Student: The target is a deazaflavin-dependent oxidoreductase of the nitroreductase family, from a Chloroflexota bacterium, and the binder is a 118-residue nanobody.

Target sequence: MDEIGLSLAGDGRVALLTTSGSRTGQPRTTAVGFVEEPDGSILVAATDPEAAWARNLDADPACEVEIGGRRFEATADRLGSVDHARAVHELILRYGTPSEGLGRGPSFRLEPIGEND

Starting nanobody: QVQLQESGGGLVQPGGSLRLSCAASGSDISDYFMGWYRQVPGKERELVATISKSGRTKFADSARGRFTISRGNAKNTVYLQMNNLKPEDTAVYYCWSHRFSRGTPSTWGQGTQVTVSS

Modelled complex:
């Protein structure tokens, strides 16, 4: 993960998403754009259909999310076509044109499941 | 390392019920998030239900109101009660467990087939 991604994550502008590697089982942390839903879940989308973090979530839905200084455990649910289109639209609104190909890759809802005690 | 074994799958008519069990061995599931996912051939695995360490449950929209998830920690087992089954519930059901820690992947069972006849 590059220095620009670390800076944006520190400011809470992007999420740090930690997934379990689909081939290795090793942790992999990637900075991703996000939109927060009223229920506390977040929406994320890959710009690349072959994005490693997206393949990791398809293989193992458990993940950890950090936004600013807040960390939580979550499970990923792959979005169907209607929710995918909405998520992509919201991400475009939040980030402008955050990257080429947003909407061509998969998208997920990350639902918090951890206990905060 | 925890190992998971599902049972209770089978053939059932629409409107019927099944109870799936997931027996765990190798570790005490009281420290684990547990759940059920299902997969139709050729499609991605999808969430059905999860249950937290403290017993808080979450359900996919397709399952809410019809399915119940519970844990019997004394038996090291998680249950999925499925009522009012529909043909679209036909899938292989996988038990899932995870203890959130750095680099630890989830554990999956071998799966049990549920078939709801049309």
């Amino acid at each position: 993960m590059d220095e620009i991604g670390l800076s944006l994550a520190g400011d809470g502008r992007v999420a740090l998403l930690t997934t379990s590697g689909s081939r290795t089982g090793q942790p992999r942390t990637t900075a991703v754009g996000f939109v927060e839903e009223p229920d506390g879940s977040i929406l994320v989308a890959a710009t690349d259909p072959e994005a490693a973090w997206a393949r990791n979530l398809d293989a193992d839905p458990a993940c950890e999310v950090e936004i600013g200084g807040r960390r939580f455990e979550a499970t990923a649910d792959r979005l169907g076509s209607v929710d995918h289109a909405r998520a992509v639209h919201e991400l475009i609104l939040r980030y402008g044109t955050p990257s080429e190909g947003l909407g061509r890759g998969p998208s997920f809802r990350l639902e918090p499941i951890g206990e905060n005690d | 390392q925890v190992q998971l074994q599902e049972s209770g799958g089978g053939l059932v008519q629409p409107g019927g019920s099944l109870r799936l069990s997931c027996a765990a061995s190798g570790s005490d599931i009281s420290d684990y998030f547990m759940g059920w996912y299902r997969q139709v051939p050729g499609k991605e695995r999808e969430l059905v239900a999860t249950i937290s360490k403290s017993g808080r449950t979450k359900f996919a929209d397709s399952a809410r109101g019809r399915f119940t998830i519970s844990r019997g920690n004394a038996k090291n087992t998680v249950y999925l009660q499925m009522n009012n089954l529909k043909p679209e519930d036909t899938a292989v059901y996988y038990c899932w467990s995870h203890r959130f820690s750095r680099g630890t992947p989830s554990t999956w069972g071998q799966g049990t087939q549920v078939t709801v006849s049309s």

How does this design sit on the target?

Tutor: All the structures and binding effects here are computed predictions, not laboratory measurements. Residues are numbered sequentially along each chain, not by an antibody scheme.

In the binder's CDR3 loop, Trp96 rests on target Thr75, His98 on target Ala62, and Phe100 across target Ala62, Glu73 and Ile113, while Ser106 hydrogen-bonds to target Asp60. Phe33 of CDR1 lies against target Ile113 and Gly114. In CDR2, Ser52 and Ser54 hydrogen-bond to target Glu115, and Lys58 to the backbone of target Pro112. From the binder's framework, Tyr37 and Trp108 meet target Pro61, and Glu44 sits near the like charge of target Asp58.

Student: What does the mutation T50F do?

Tutor: The variant scores far below the starting design, which remains the incumbent, our best so far. Binder Thr50, in CDR2, has no consistent target contact, and with phenylalanine there the nanobody cannot be placed reliably. A large ring may be hard to fit among the present neighbours, but the contacts do not establish a cause.

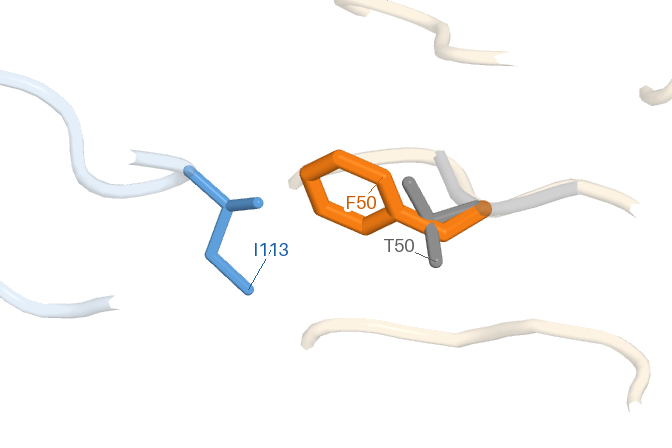
T50F is laid onto the earlier pose near target Ile113, with the old side chain gray, the new one orange and the target blue. Throughout, dashed lines are the polar contacts of just the one model drawn; the discussion ignores those that don't recur across predictions.

Student: And K53R?

Tutor: It scores above the starting design and becomes the incumbent. In CDR2, binder Lys53 has no lasting partner, whereas Arg53 forms a salt bridge with target Glu73. Both are positive, so arginine's longer reach and broader charged group probably matter. Elsewhere, binder Phe33 gains contact with target Glu73, binder Arg56 with target Glu115, and binder Phe100 with target Cys63.

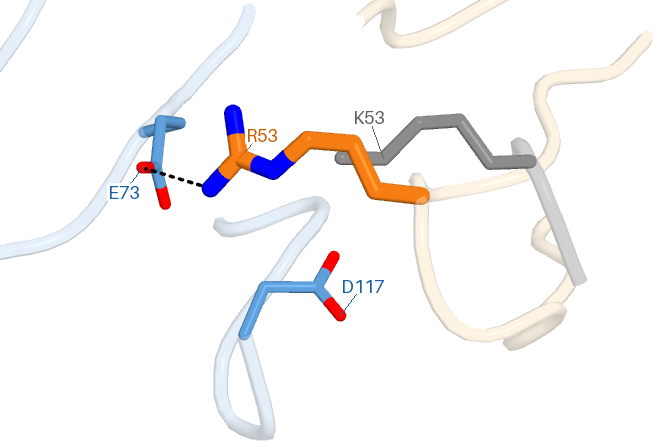
K53R is shown with target Glu73 and Asp117.

Student: What about R53Y, W96I and S106K together?

Tutor: The modelled interaction gets much weaker. In the incumbent, binder Arg53 pairs with target Glu73, Trp96 leans on target Ile113, and Ser106 bonds to target Asp60. The variant removes a charge, shrinks a ring to a branched chain and lengthens a small polar residue. It has no dependable pose, and the blame cannot be divided.

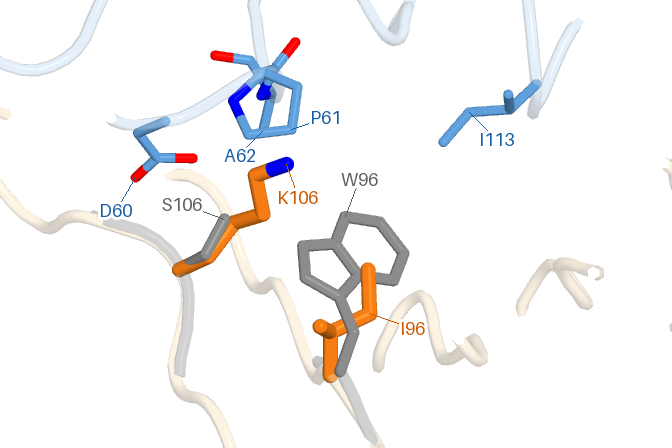
S106K and W96I are laid onto the earlier pose beside target Asp60, Pro61, Ala62 and Ile113.

Student: How does P105T fare?

Tutor: It scores far below the incumbent. Binder Pro105, in CDR3, sits against target Gly25, and with threonine the binding arrangement becomes uncertain. Proline restricts the backbone, so it may help shape the loop beside binder Ser106.

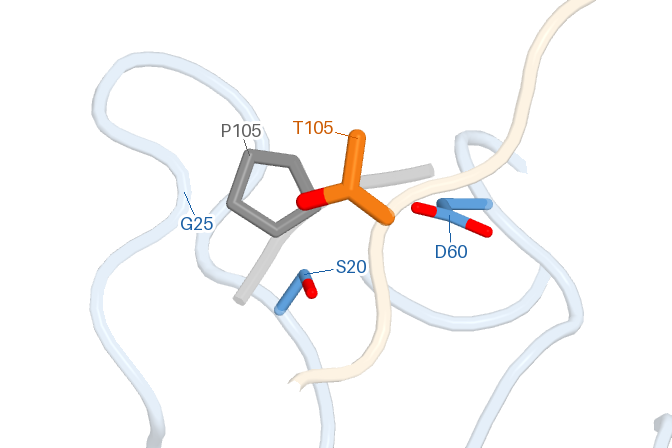
P105T appears with target Ser20, Gly25 and Asp60.

Student: What happens with S54E, F100N and P105L?

Tutor: The modelled interaction weakens sharply. Binder Ser54 has no stable contact in this incumbent, but Phe100 spans target Ala62, Cys63, Glu73 and Ile113, and Pro105 meets target Gly25. No trustworthy placement emerges. Losing the aromatic surface, loosening CDR3 or adding negative charge at an acidic site could each contribute.

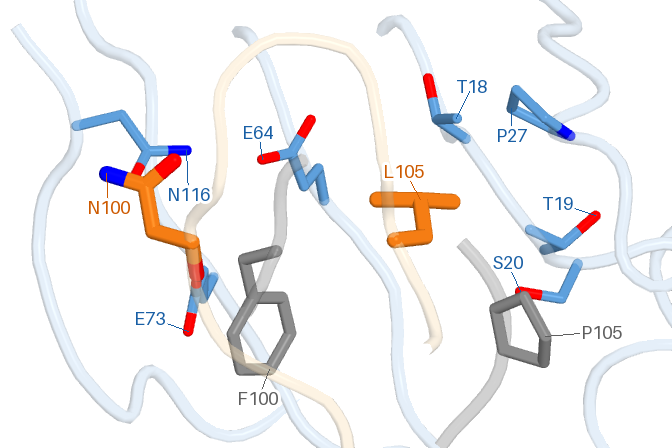
F100N and P105L are shown with target residues including Ser20, Pro27, Glu64 and Glu73.

Student: And S106H alone?

Tutor: That variant scores far below the incumbent. Binder Ser106 hydrogen-bonds to target Asp60 through both backbone and side chain, and histidine leaves the complex unresolved. The likely lesson is that a small hydroxyl fits this close approach better than a ring does.

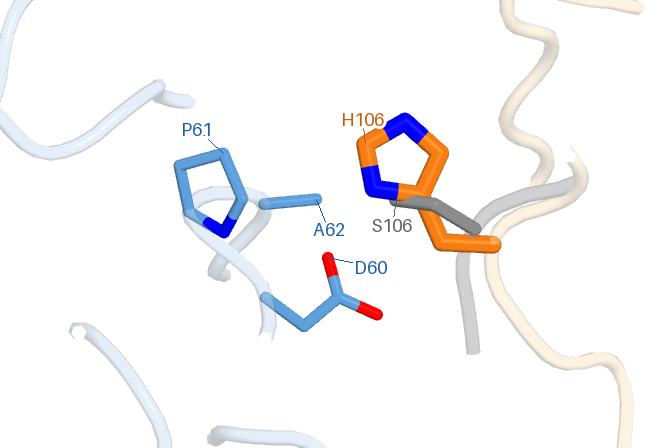
S106H is overlaid on the earlier pose with target Asp60, Pro61 and Ala62.

Student: What do F33E, S52K and R53K give?

Tutor: A much weaker modelled interaction. Binder Phe33 covers target Glu73, Ile113 and Gly114, Ser52 grazes the latter two, and Arg53 bridges to target Glu73. The variant finds no convincing position. Glutamate at binder position 33 may be repelled by target Glu73, and R53K undoes an earlier gain, but the effects are not separated here.

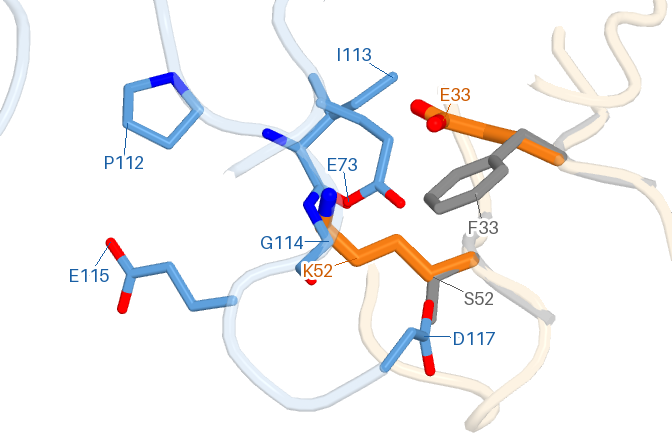
F33E and S52K are laid onto the earlier pose near target Glu73, Ile113, Gly114 and Glu115.

Student: How about S101G?

Tutor: The modelled interaction gets stronger, so S101G joins K53R in the incumbent. Binder Ser101, in CDR3, only brushes target Glu64, while Gly101 makes a backbone hydrogen bond to it. Glycine's flexibility plausibly lets the loop turn into that bond. Binder Arg45 also gains a hydrogen bond to the backbone of target Asp58, although binder Phe100 leaves target Cys63 and binder Gly103 loses its backbone bond to target Ser20.

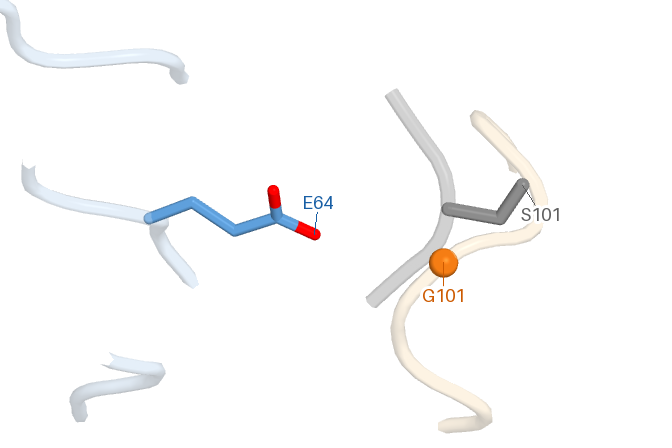
S101G is shown beside target Glu64.

Student: What comes of R53I, K58N and S106H?

Tutor: They score far below the new incumbent. There, binder Arg53 engages target Glu115 with a salt bridge and a backbone hydrogen bond. Binder Lys58 pairs with target Glu111, bonds to the backbone of target Pro112 and touches target Ile113, while binder Ser106 still holds target Asp60. The variant has no reliable pose. S106H was already harmful alone, so this says little about the other mutations.

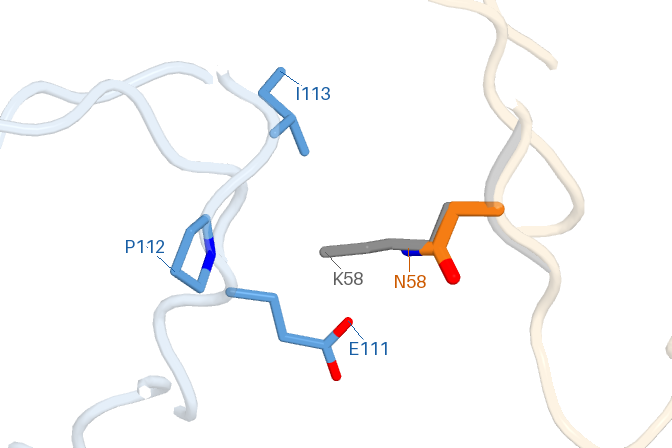
K58N is overlaid on the earlier pose with target Glu111, Pro112 and Ile113.

Student: What comes of F33V, T50F and K58F?

Tutor: This variant scores far above the incumbent, and all three mutations are carried forward. Binder Val33 keeps the contact with target Ile113 using a smaller side chain. Binder Phe50 lies against target Thr75 and Ile113, where threonine had no consistent contact. Binder Phe58 gives up lysine's polar bonds and rests against target Glu111.

The binder's framework joins in: Tyr37 hydrogen-bonds to target Thr75 and the backbone of target Ala76, and Leu47 meets target Thr75. Binder Pro105 loses target Gly25. Since T50F alone did badly in the starting design, context matters. Perhaps the smaller Val33 makes room for the new ring, though no variant isolates that idea.

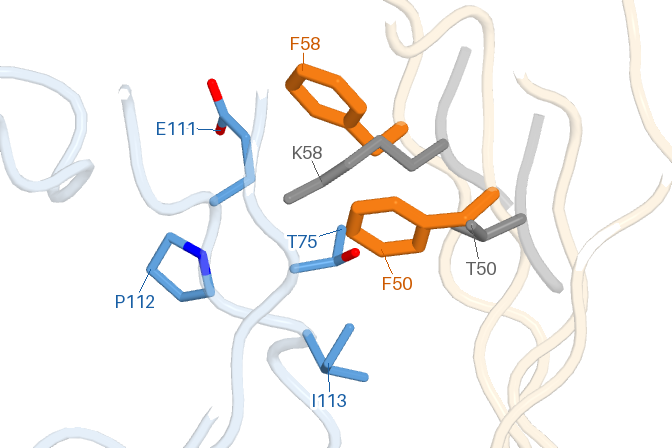
K58F and T50F appear with target Thr75, Glu111, Pro112 and Ile113.

Student: How do F50Y, F58Y and P105N compare?

Tutor: The modelled interaction becomes far weaker. Binder Phe50 and Phe58, which cover target Thr75, Ile113 and Glu111, each acquire a hydroxyl, and binder Pro105, only lightly touching target Ser20 and Asp60, gives way to a more flexible residue. The resulting placement is uncertain. Burying an unpaired hydroxyl or relaxing CDR3 could be responsible.

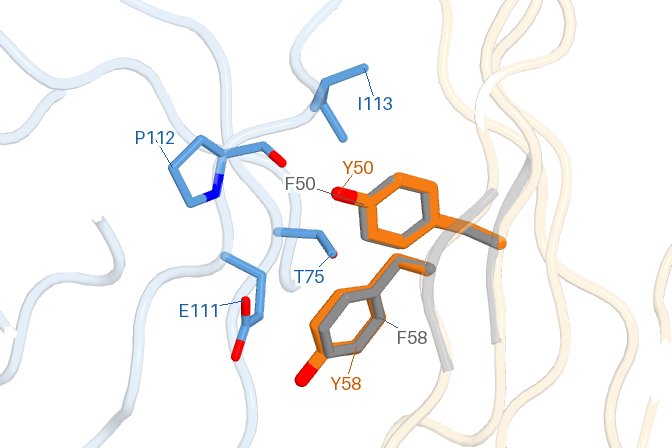
F50Y and F58Y are laid onto the earlier pose by target Thr75, Glu111, Pro112 and Ile113.

Student: And S52I?

Tutor: It scores far below the incumbent. Binder Ser52 nestles against target Glu115 and hydrogen-bonds to it. Isoleucine has no hydroxyl and contacts target Ile113 instead. Binder Ser54 also loses its bond to target Glu115, and binder Leu47 and Arg56 lose contact with target Thr75 and Gly114, respectively. New contacts appear, including a hydrogen bond from binder His98 to target Glu73, but they apparently cannot replace the polar hold on Glu115.

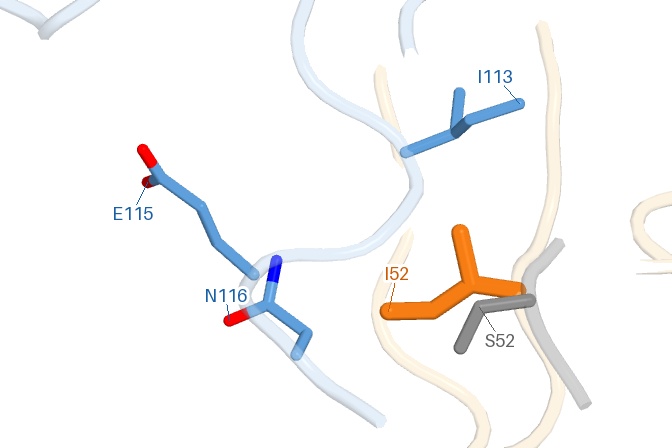
S52I is shown with target Ile113, Glu115 and Asn116.

Student: What about S52T, R56S and S106G?

Tutor: The modelled interaction gets much weaker. Each mutation alters a hydrogen-bonding binder residue: Ser52 bonds to target Glu115, Arg56 to the backbone of target Pro112 and Ile113, and Ser106 to target Asp60. Threonine keeps a hydroxyl, but serine lacks arginine's reach and glycine has no side chain to bond with. With no settled pose, none can be singled out.

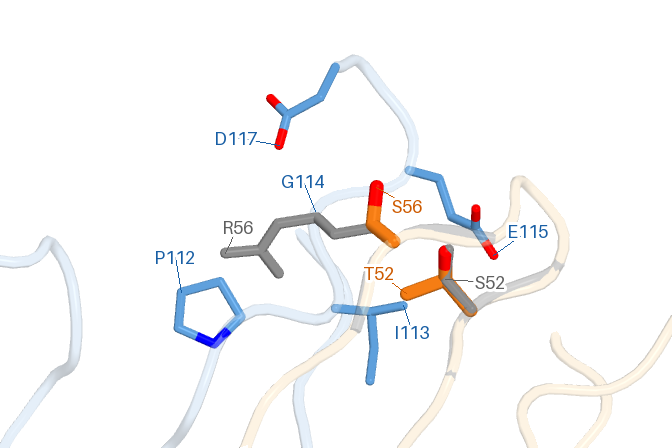
R56S and S52T are overlaid on the earlier pose near target Pro112, Ile113, Gly114 and Glu115.

Student: And V33L, S54Y and S106D?

Tutor: Together they score far below the incumbent. Binder Val33 touches target Ile113, while binder Ser54 and Ser106 bond to target Glu115 and Asp60, respectively. All three replacements are larger, and the nanobody is no longer placed with confidence. Crowding is plausible, as is repulsion between the new aspartate and target Asp60.

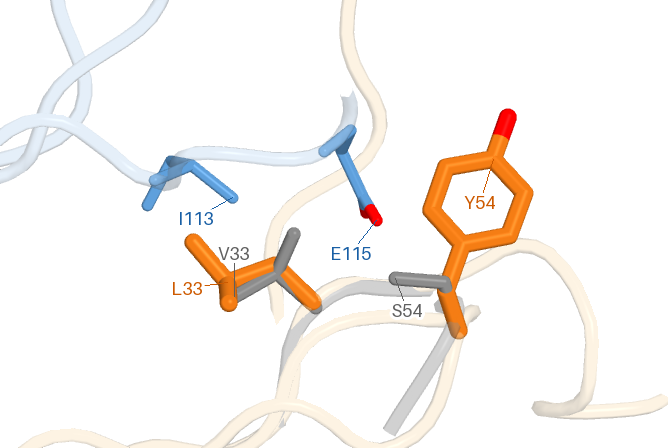
S54Y and V33L are laid onto the earlier pose beside target Ile113 and Glu115.

Student: What does R56W do?

Tutor: It greatly weakens the modelled interaction. Binder Arg56, in CDR2, lies along target Gly114 and hydrogen-bonds to the backbone of target Pro112 and Ile113. Tryptophan yields no clear binding arrangement. Its rigid ring probably cannot reproduce the way arginine offers hydrogen-bond donors at the end of a flexible chain.

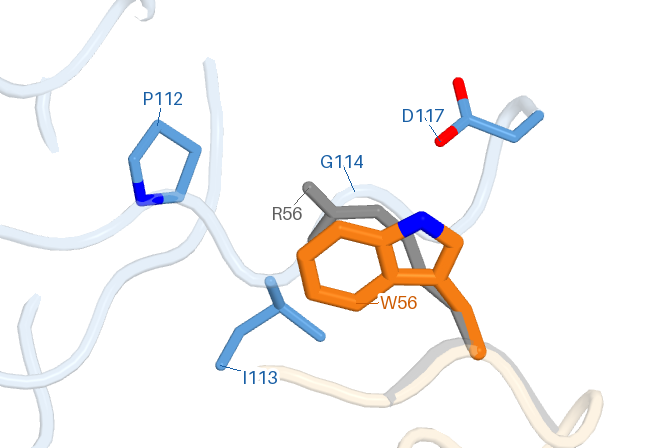
R56W is overlaid on the earlier pose with target Pro112, Ile113, Gly114 and Asp117.

Student: What if F50T restores the original threonine?

Tutor: The variant scores far below the incumbent. Binder Thr50 only skims target Thr75 and Ile113, which Phe50 covers. Binder Leu47 also loses target Thr75, and binder Ser52 and Arg53 lose contacts with target Glu115. This single reversal shows that the predictions favor Phe50 in its present surroundings, presumably because it fills a space that threonine cannot.

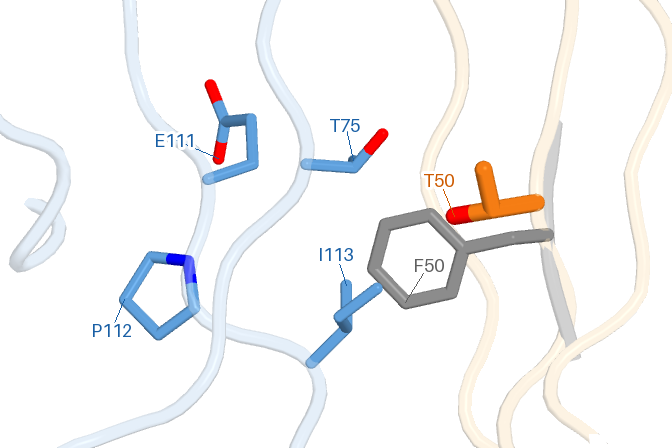
F50T appears with target Thr75, Glu111, Pro112 and Ile113.

Student: How does H98M turn out?

Tutor: The modelled interaction is much weaker. Binder His98, in CDR3, rests on target Ala62, and methionine leaves the pose in doubt. That modest contact does not explain so large an effect, though the ring may also support the loop's shape.

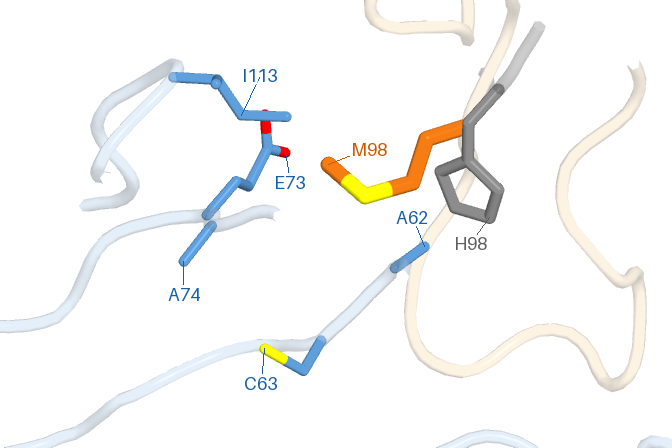
H98M is shown with target Ala62, Cys63, Glu73, Ala74 and Ile113.

Student: And F50T, F58Y and T104W together?

Tutor: They score far below the incumbent. Binder Thr104, in CDR3, has no regular partner, whereas Trp104 spreads over target Thr19, Ser20, Pro27, Ala62, Cys63 and Glu64. Binder Tyr58 keeps target Glu111 and adds a hydrogen bond to target Asp77. However, binder Thr50 hardly reaches target Thr75 and Ile113, binder Tyr37 loses its bonds to target Thr75 and Ala76, and binder Leu47 leaves target Thr75. F50T is damaging alone and may account for the result. The added contacts do not rescue it.

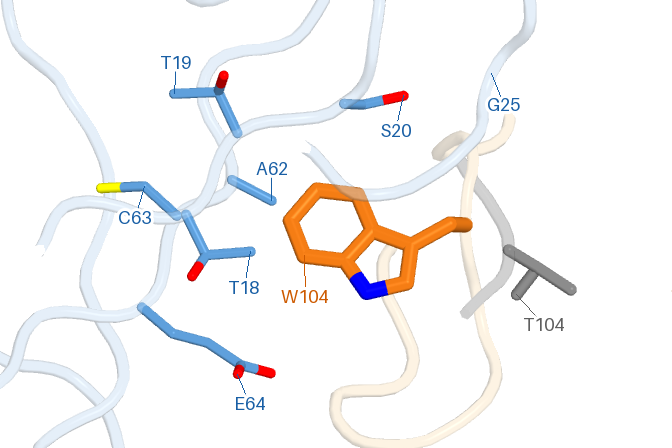
T104W is shown with target residues including Thr19, Ser20, Ala62, Cys63 and Glu64.

Student: What about R56S by itself?

Tutor: The modelled interaction gets far weaker. Binder Ser56 makes no lasting contact, so arginine's hold on target Pro112, Ile113 and Gly114 disappears. Binder Ser52 and Arg53 lose their bonds to target Glu115 too, and new contacts from binder His98 and Phe100 do not compensate. With both serine and tryptophan doing badly here, arginine's combination of reach and hydrogen bonding seems important.

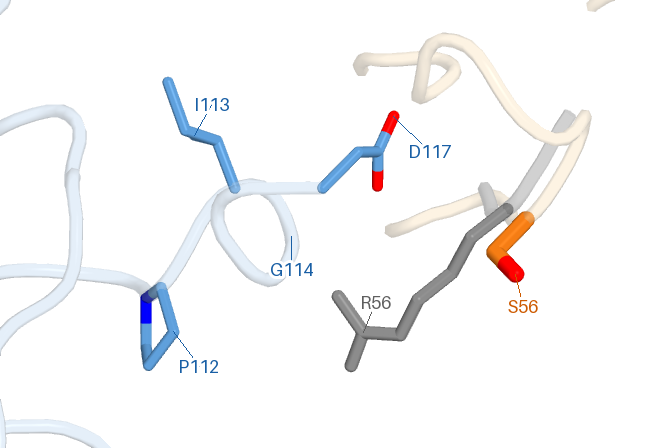
R56S appears with target Pro112, Ile113, Gly114 and Asp117.

Student: Which design is best overall?

Tutor: The one carrying F33V, T50F, K53R, K58F and S101G. It scores far above the start, and its interface is predicted with confidence.

Final nanobody: QVQLQESGGGLVQPGGSLRLSCAASGSDISDYVMGWYRQVPGKERELVAFISRSGRTFFADSARGRFTISRGNAKNTVYLQMNNLKPEDTAVYYCWSHRFGRGTPSTWGQGTQVTVSS

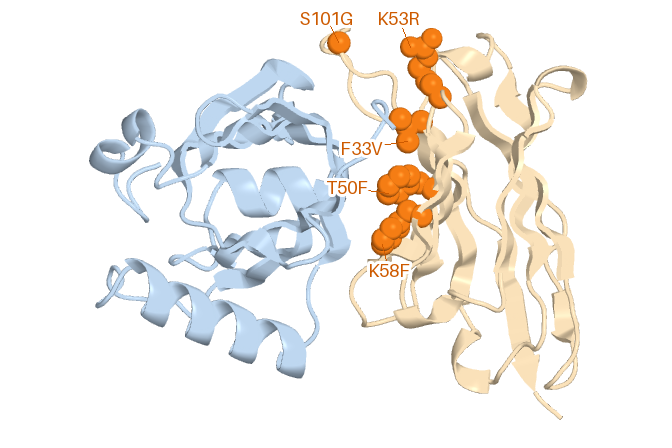
The whole final complex shows the target in pale blue and the binder in pale orange, with side chains that differ from the start as orange spheres.

Student: So what does this target want from a binder?

Tutor: The predictions favor a nonpolar centre with well-placed hydrogen bonds around it. Target Thr75 and Ile113 are covered by binder Phe50, accompanied by a compact Val33 and by Phe58 against target Glu111. These are best treated as a set. The binder's ring-bearing Tyr37, Trp96, His98, Phe100 and Trp108 extend that cover over target Pro61 and Ala62.

Along target Pro112 to Glu115, they favor small hydroxyls at binder positions 52 and 54, arginine over lysine at 53, and arginine at 56 to reach the target's backbone. In CDR3, they favor glycine at 101, proline at 105 and serine at 106, facing target Asp60.

They argue against bulky replacements for binder Ser52 or Ser106, exchanging Arg56, His98 or Pro105, and shrinking Phe50 once its partners are in place. New contacts elsewhere, even extensive ones, do not make up for disturbing these positions in the variants modelled.